The target was the pyrin domain of human apoptosis-associated speck-like protein containing a CARD (ASC).

Target sequence: MGRARDAILDALENLTAEELKKFKLKLLSVPLREGYGRIPRGALLSMDALDLTDKLVSFYLETYGAELTANVLRDMGLQEMAGQLQAATHQ

Starting nanobody, numbered sequentially: EVQLVESGGGLVQPGRSLTLSCAASGFTISSYIMGWYRQAPGKQRELVAAITIHATDSADSVKGRFTISRDNAKNSIYLQMNSLRPEDTALYYCAARSPYSSSPDYWGQGTQVTVSS

The predicted pose of the binder on its target:
């Protein structure tokens, strides 16, 4: 399992239930790099942090999955958490 | 009919190189996330490297040693494997995954790579 997957999981596990809900909503509308599909809303509704981490990695791969996660966290105002995630994946 | 045909596997000594090829037919690879997976005896199949229109990604265990590439004109992908180690011994599969799916839609039959002195 890759370093990026672990960093994504660590970040998402530290979100409150309200923050995780907001993350999912923003993920539905975040701009995506060409060549990637959007995770369907129905797939996201019941996911916990573990499920969501696995889905982000399977859909977007580890490198882009981590970048996308950090971007959404920043959009939510969680800049420190986004920075920690990016620092953990750039080593 | 969709087909993925791997080639280029074999027996090599540690530290040597191999190039795997995968020719696709029945679909255009540029519409898919293409990837190489491997399965060692007694282990689960794992993603080794993947390539999209924009970028590549690879497993930490092979970063710096393996490079995935694509030739759209030949509808093929490749895996350049350098500095091979005994732990790279596995059956290597080519796979195609829709951007809208979390797992591959199509698999090849695999090509064996054995790294042994």
């Amino acid at each position: 399992m890759g370093r990026a997957r672990d960093a994504i999981l660590d970040a998402l596990e530290n979100l409150t239930a309200e923050e995780l809900k907001k993350f999912k909503l923003k993920l539905l509308s975040v701009p995506l790099r060409e060549g990637y599909g959007r995770i369907p809303r129905g797939a996201l509704l019941s996911m916990d942090a573990l499920d969501l981490t696995d889905k982000l990695v399977s859909f977007y791969l580890e490198t882009y999955g981590a970048e996308l996660t950090a971007n959404v966290l920043r959009d939510m105002g969680l800049q420190e958490m986004a920075g920690q995630l990016q620092a953990a994946t750039h080593q | 009919e969709v087909q993925l045909v791997e080639s280029g596997g074999g027996l090599v000594q540690p530290g040597r190189s191999l190039t795997l090829s995968c020719a696709a037919s029945g679909f255009t690879i540029s519409s898919y996330i293409m990837g190489w997976y491997r399965q060692a005896p007694g282990k689960q199949r794992e993603l080794v490297a993947a390539i999209t229109i924009h970028a590549t990604d690879s497993a930490d265990s092979v970063k710096g040693r393996f490079t995935i590439s694509r030739d759209n004109a030949k509808n093929s992908i490749y895996l350049q494997m350098n500095s091979l180690r005994p732990e790279d011994t596995a059956l290597y599969y080519c796979a195609a995954r829709s951007p809208y799916s979390s797992s591959p839609d199509y698999w090849g039959q695999g090509t064996q790579v054995t790294v042994s002195s």

All structures and binding changes were computed rather than measured, and reflect how each variant's predicted interface was rated.

## Mutant 1: Thr52 to Asn

Benchmarked against the starting nanobody, the first working design, threonine 52 to asparagine ranked equally poorly for predicted binding. Neither version of this CDR2 residue gave a reliable placement on the target.

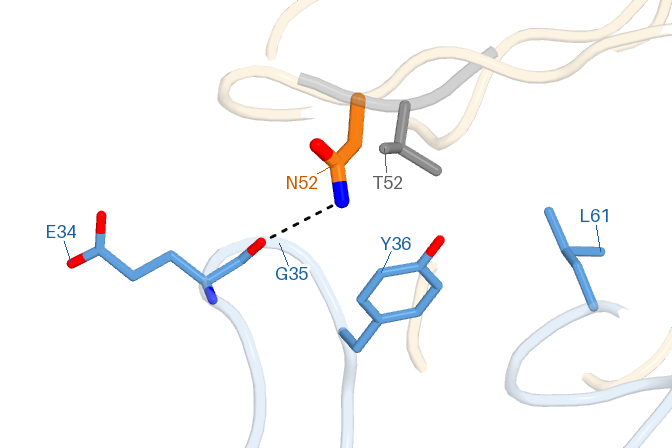
Threonine 52 to asparagine, with the old side chain gray, the new one orange, and target Glu34, Gly35, Tyr36 and Leu61 blue. Each close-up shows one of several predicted models, with close polar atoms joined by dashes; a bond that most other predictions lack is treated as absent in the text.

## Mutant 2: Tyr100 to Phe

The predicted consequence of tyrosine 100 to phenylalanine was equally poor binding. Removing this CDR3 hydroxyl left the binder's orientation unresolved.

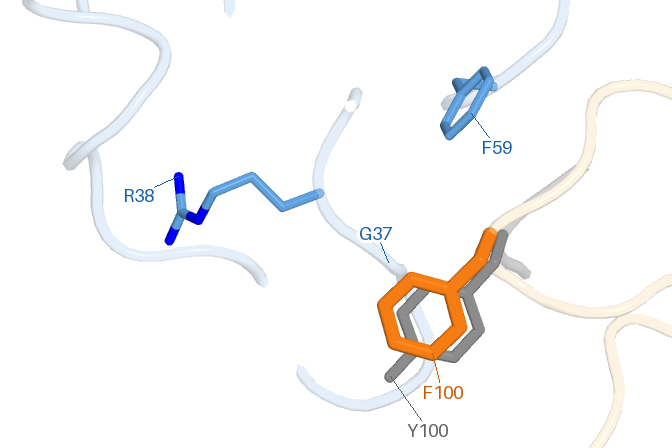
Tyrosine 100 to phenylalanine, with target Gly37, Arg38 and Phe59.

## Mutant 3: Arg97 to Phe

Changing arginine 97 to phenylalanine rendered the binder neither more nor less potent in the prediction. An aromatic ring in place of this CDR3 charge still gave no convincing complex.

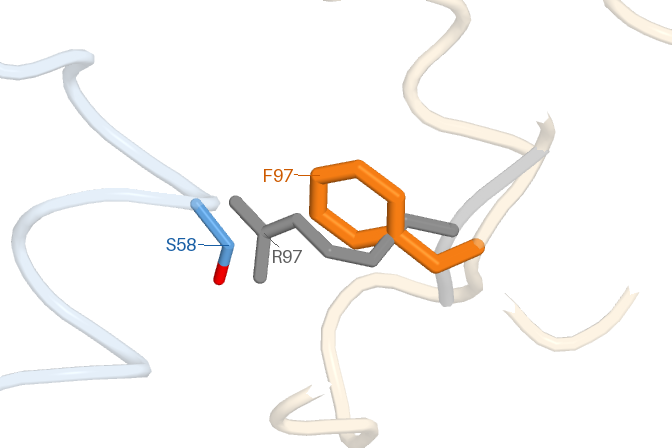
Arginine 97 to phenylalanine, with target Ser58 and the old binder superimposed on the new pose.

## Mutant 4: Ala55 to Glu

Compared with the working design, alanine 55 to glutamate ranked far higher for predicted binding. A defined complex emerged, in which this CDR2 residue formed a salt bridge with target Arg33 and both hydrogen-bonded to and rested against target Tyr36. Alanine's methyl group can make neither polar interaction, so the carboxylate probably supplied a missing anchor. This mutant became the working design.

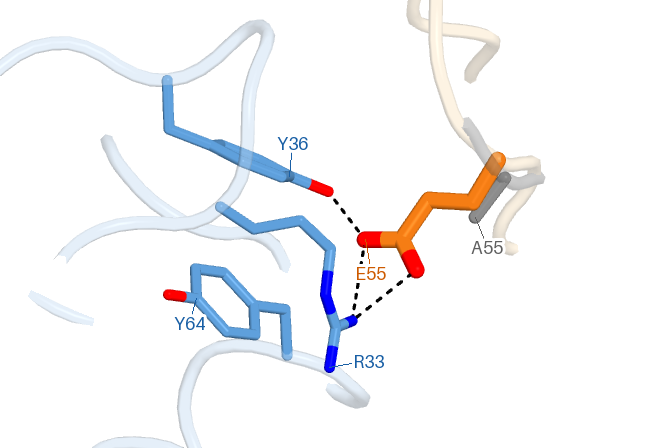
Alanine 55 to glutamate, with target Arg33, Tyr36 and Tyr64.

## Mutant 5: Glu55 to Lys

The computed consequence of glutamate 55 to lysine was greatly weakened binding. The complex was no longer well defined, plausibly because lysine would repel target Arg33 and could not accept a hydrogen bond from target Tyr36.

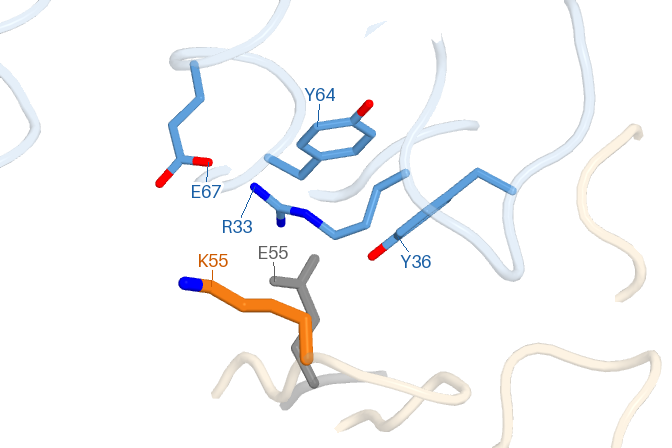
Glutamate 55 to lysine, with target Arg33, Tyr36, Tyr64 and Glu67.

## Mutant 6: Glu55 to Gly

Changing glutamate 55 to glycine rendered the modelled binder far less potent. No side chain remained to engage target Arg33 or Tyr36, and the placement became uncertain, as it had been with alanine.

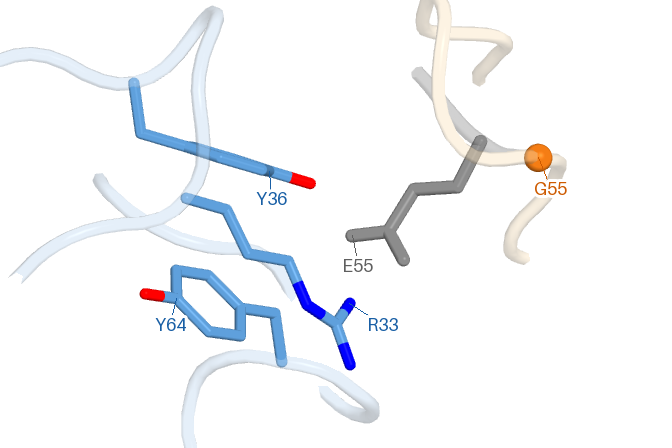
Glutamate 55 to glycine, with target Arg33, Tyr36 and Tyr64.

## Mutant 7: Asp57 to Ser

Against the working design, aspartate 57 to serine ranked far lower for predicted binding. In CDR2, Asp57 had lain against target Leu61 and Thr63, hydrogen-bonding to the backbone of target Glu62 and Thr63 and to the latter's side chain. Serine gave no reliable complex; its shorter, neutral side chain probably could not sustain that network.

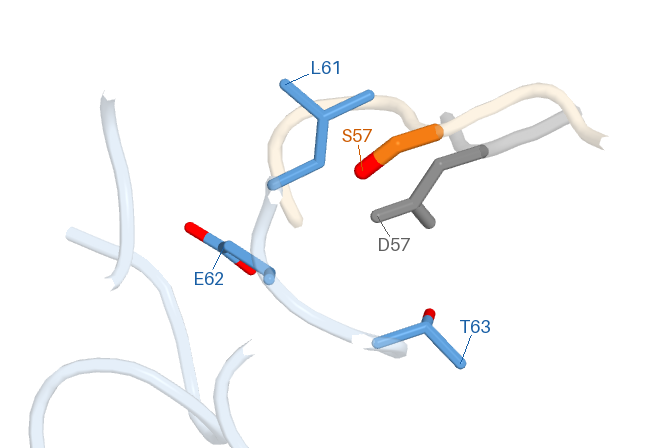
Aspartate 57 to serine, with target Leu61, Glu62 and Thr63.

## Mutant 8: Glu55 to Ser

The predicted result of glutamate 55 to serine was roughly preserved binding. Serine lost the salt bridge to target Arg33 and the packing against target Tyr36 but kept a hydrogen bond to that tyrosine, while binder Asp60 gained contact with target Gly2. This suggested that the hydrogen bond mattered more than the charge. With no clear gain, the working design kept Glu55.

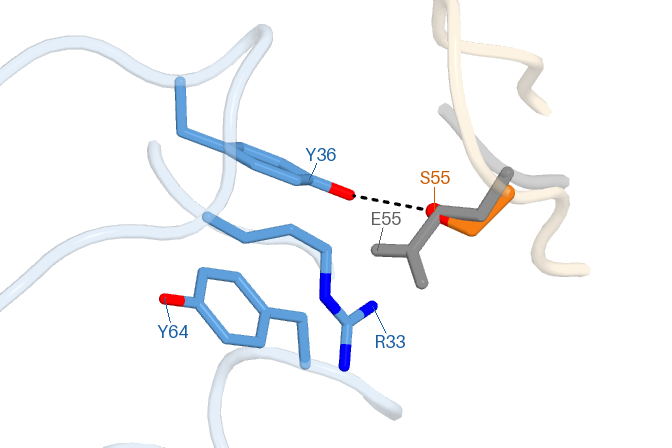
Glutamate 55 to serine, with target Arg33, Tyr36 and Tyr64.

## Mutant 9: Glu55 to Phe

Changing glutamate 55 to phenylalanine made the binder far less potent in the prediction. No credible arrangement remained. A ring might in principle stack on target Tyr36, but it apparently could not replace the polar contacts.

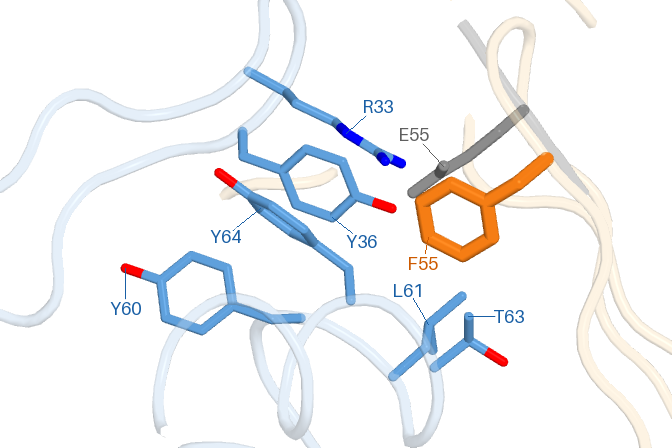
Glutamate 55 to phenylalanine, with target residues including Arg33, Tyr36 and Tyr64.

## Mutant 10: Asp57 to Trp

Benchmarked against the working design, aspartate 57 to tryptophan ranked far lower for computed binding. The binder lost its defined placement. A bulky indole was presumably a poor substitute for a compact carboxylate accepting hydrogen bonds from target Glu62 and Thr63.

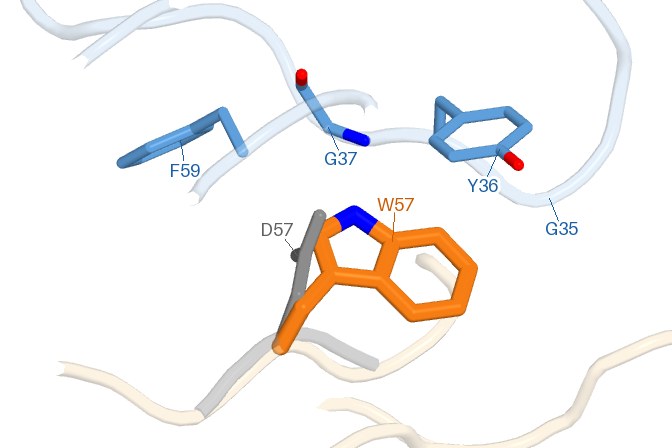
Aspartate 57 to tryptophan, with target Gly35, Tyr36, Gly37 and Phe59 and the old binder superimposed on the new pose.

## Mutant 11: Ser101 to Trp

The modelled consequence of serine 101 to tryptophan was much weaker binding. Ser101, in CDR3, had only grazed target Phe59, yet the mutant could not be placed reliably. There may have been too little room for a large ring.

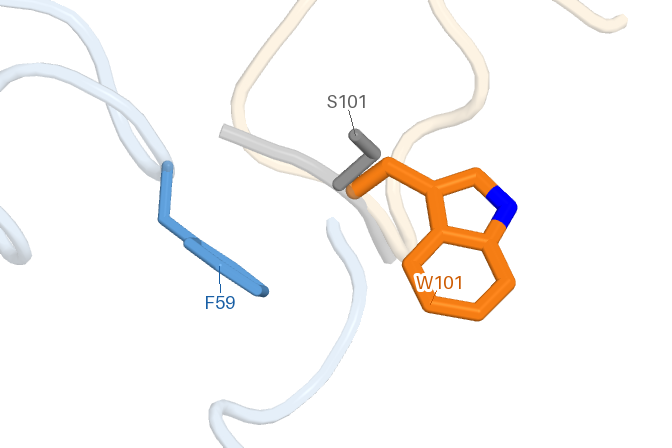
Serine 101 to tryptophan, with target Phe59.

## Mutant 12: Ser101 to Ile

Changing serine 101 to isoleucine rendered the modelled binder less potent. Like serine, isoleucine only brushed target Phe59, so its added bulk brought no evident local benefit. Elsewhere, binder Asp57 shifted its packing from target Thr63 to Glu62, binder His54 gained a hydrogen bond to the backbone of target Glu34, and binder Asp60 met target Gly2. These mixed changes did not clearly explain the decline.

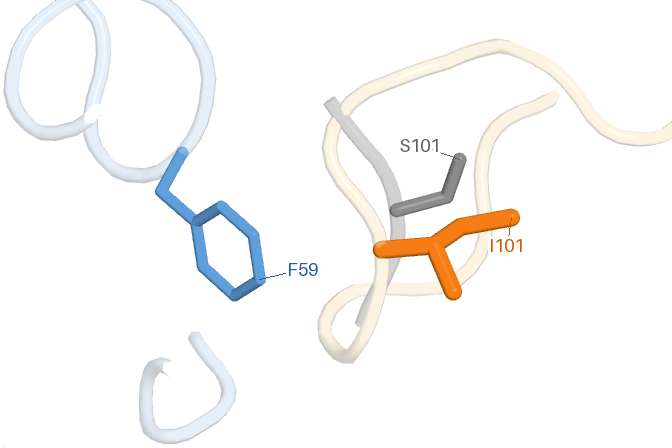
Serine 101 to isoleucine, with target Phe59.

## Mutant 13: Tyr100 to Thr

Relative to the working design, tyrosine 100 to threonine ranked far lower for predicted binding. Tyr100 had rested on target Gly37, and without it the complex became uncertain. Glycine leaves the backbone exposed to a flat ring, a contact that short, branched threonine probably could not reproduce.

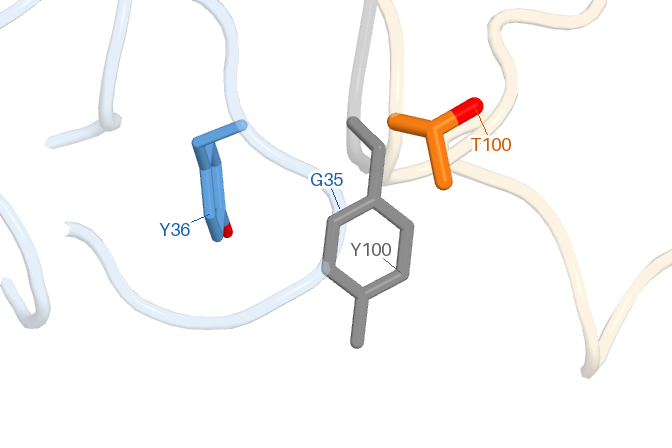
Tyrosine 100 to threonine, with target Gly35 and Tyr36 and the old binder superimposed on the new pose.

## Mutant 14: Glu55 to Met

The predicted effect of glutamate 55 to methionine was greatly weakened binding. Methionine has similar reach but no oxygen to offer target Arg33 or Tyr36, and it gave no dependable complex. Only glutamate and serine had supported one, both with a hydrogen bond to that tyrosine.

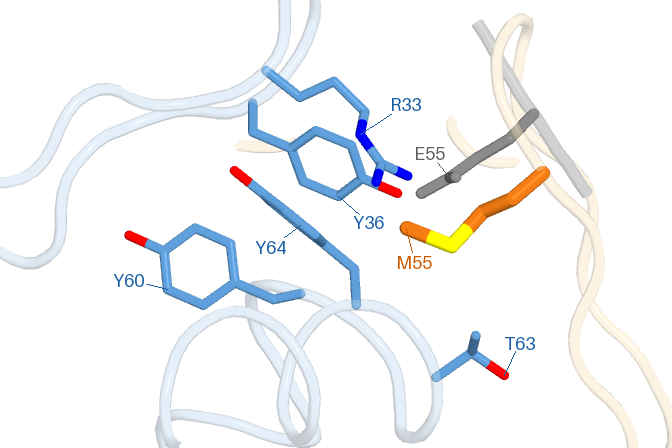
Glutamate 55 to methionine, with target residues including Arg33, Tyr36 and Tyr64.

## Mutant 15: Ser102 to Asp

Changing serine 102 to aspartate rendered the binder more potent in the prediction. Ser102, in CDR3, had leaned against target Phe59. Aspartate kept that contact, reached target Ser58 and formed a salt bridge with target Lys55. Pairing with this positive charge on the target helix was the likely benefit, and Asp102 joined Glu55 in the working design.

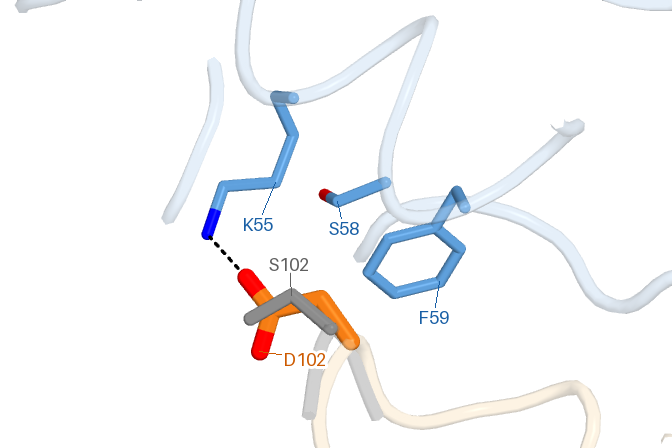
Serine 102 to aspartate, with target Lys55, Ser58 and Phe59.

## Mutant 16: Arg97 to Lys

Benchmarked against the updated working design, arginine 97 to lysine ranked higher for predicted binding. Arginine had hydrogen-bonded to the backbone of target Ser58 and Phe59 and packed against the latter, whereas lysine only skimmed both. Binder Asp102 meanwhile traded its packing on those residues for packing on target Lys55. The smaller lysine may have let that charge pair settle better, although the contacts alone did not explain the gain. Lys97 was carried forward.

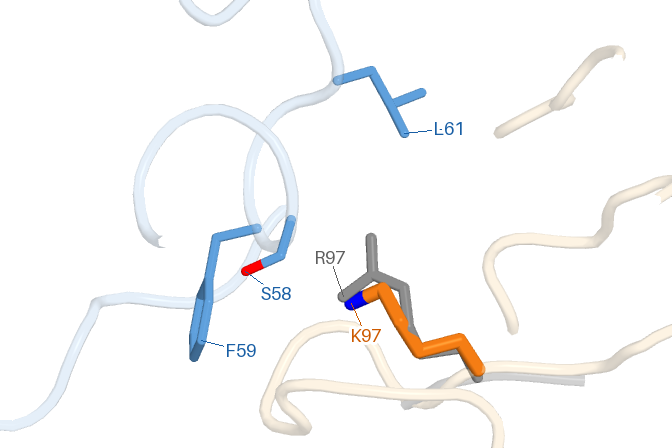
Arginine 97 to lysine, with target Ser58, Phe59 and Leu61.

## Mutant 17: Pro99 to Asn

The computed consequence of proline 99 to asparagine was much weaker binding. Pro99, in CDR3, had fitted against target Gly35 and Tyr36 and shared a backbone-to-backbone hydrogen bond with target Gly37. Asparagine kept that bond and lay against target Tyr36 and Gly37.

However, binder Ile53, Asp57 and Tyr100 lost their packing on target Glu34, Thr63 and Gly37, respectively. New contacts from binder Glu46 and Asp60 to target Met1 and Gly2 did not compensate. Proline's rigid ring had probably held CDR3 in a shape that seated the wider interface, and it was retained.

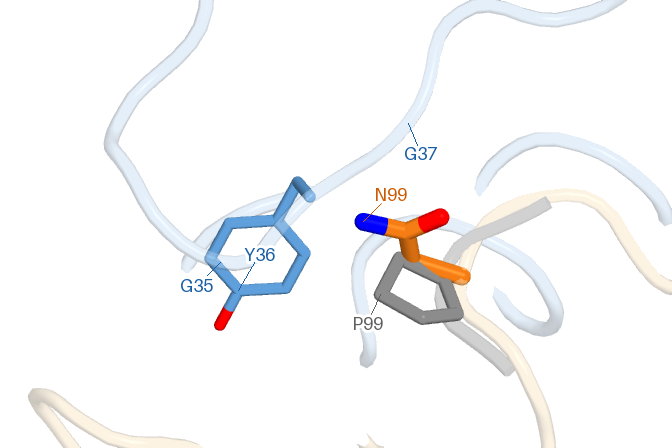
Proline 99 to asparagine, with target Gly35, Tyr36 and Gly37.

## Mutant 18: Tyr100 to Leu

Changing tyrosine 100 to leucine rendered the modelled binder less potent. Packing on target Gly37 gave way to glancing contacts with target Gly37, Arg38 and Phe59, and binder Asp102 shifted its packing from target Lys55 to Phe59. Hydrophobicity alone apparently could not replace the flat ring, so Tyr100 stayed.

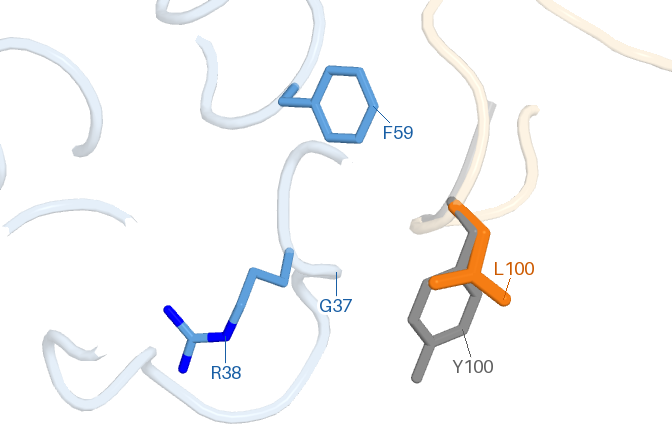
Tyrosine 100 to leucine, with target Gly37, Arg38 and Phe59.

## The final design

The best design carried three substitutions: alanine 55 to glutamate, arginine 97 to lysine and serine 102 to aspartate. It ranked far above the start for predicted binding, with moderate confidence in its modelled interface.

Final sequence: EVQLVESGGGLVQPGRSLTLSCAASGFTISSYIMGWYRQAPGKQRELVAAITIHETDSADSVKGRFTISRDNAKNSIYLQMNSLRPEDTALYYCAAKSPYSDSPDYWGQGTQVTVSS

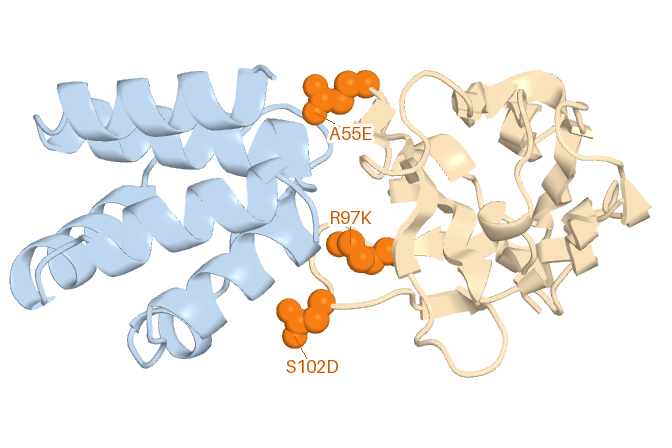
The final complex, with the target pale blue, the binder pale orange and the substituted side chains as orange spheres.

In CDR2, the predictions favored polar anchors. Binder position 55 needed a hydrogen-bond partner for target Tyr36, either serine or glutamate, which also paired with target Arg33. Position 57 favored aspartate against the backbone of target Glu62 and Thr63.

In CDR3, they favored rigid Pro99 and aromatic Tyr100 against the target's Gly35 to Gly37 loop, a small serine at 101, aspartate at 102 facing target Lys55, and lysine over arginine at 97.

The predictions argued against glycine, nonpolar residues or a positive charge at binder position 55, replacement of Asp57 or Pro99, loss of the ring at 100, and added bulk at 101.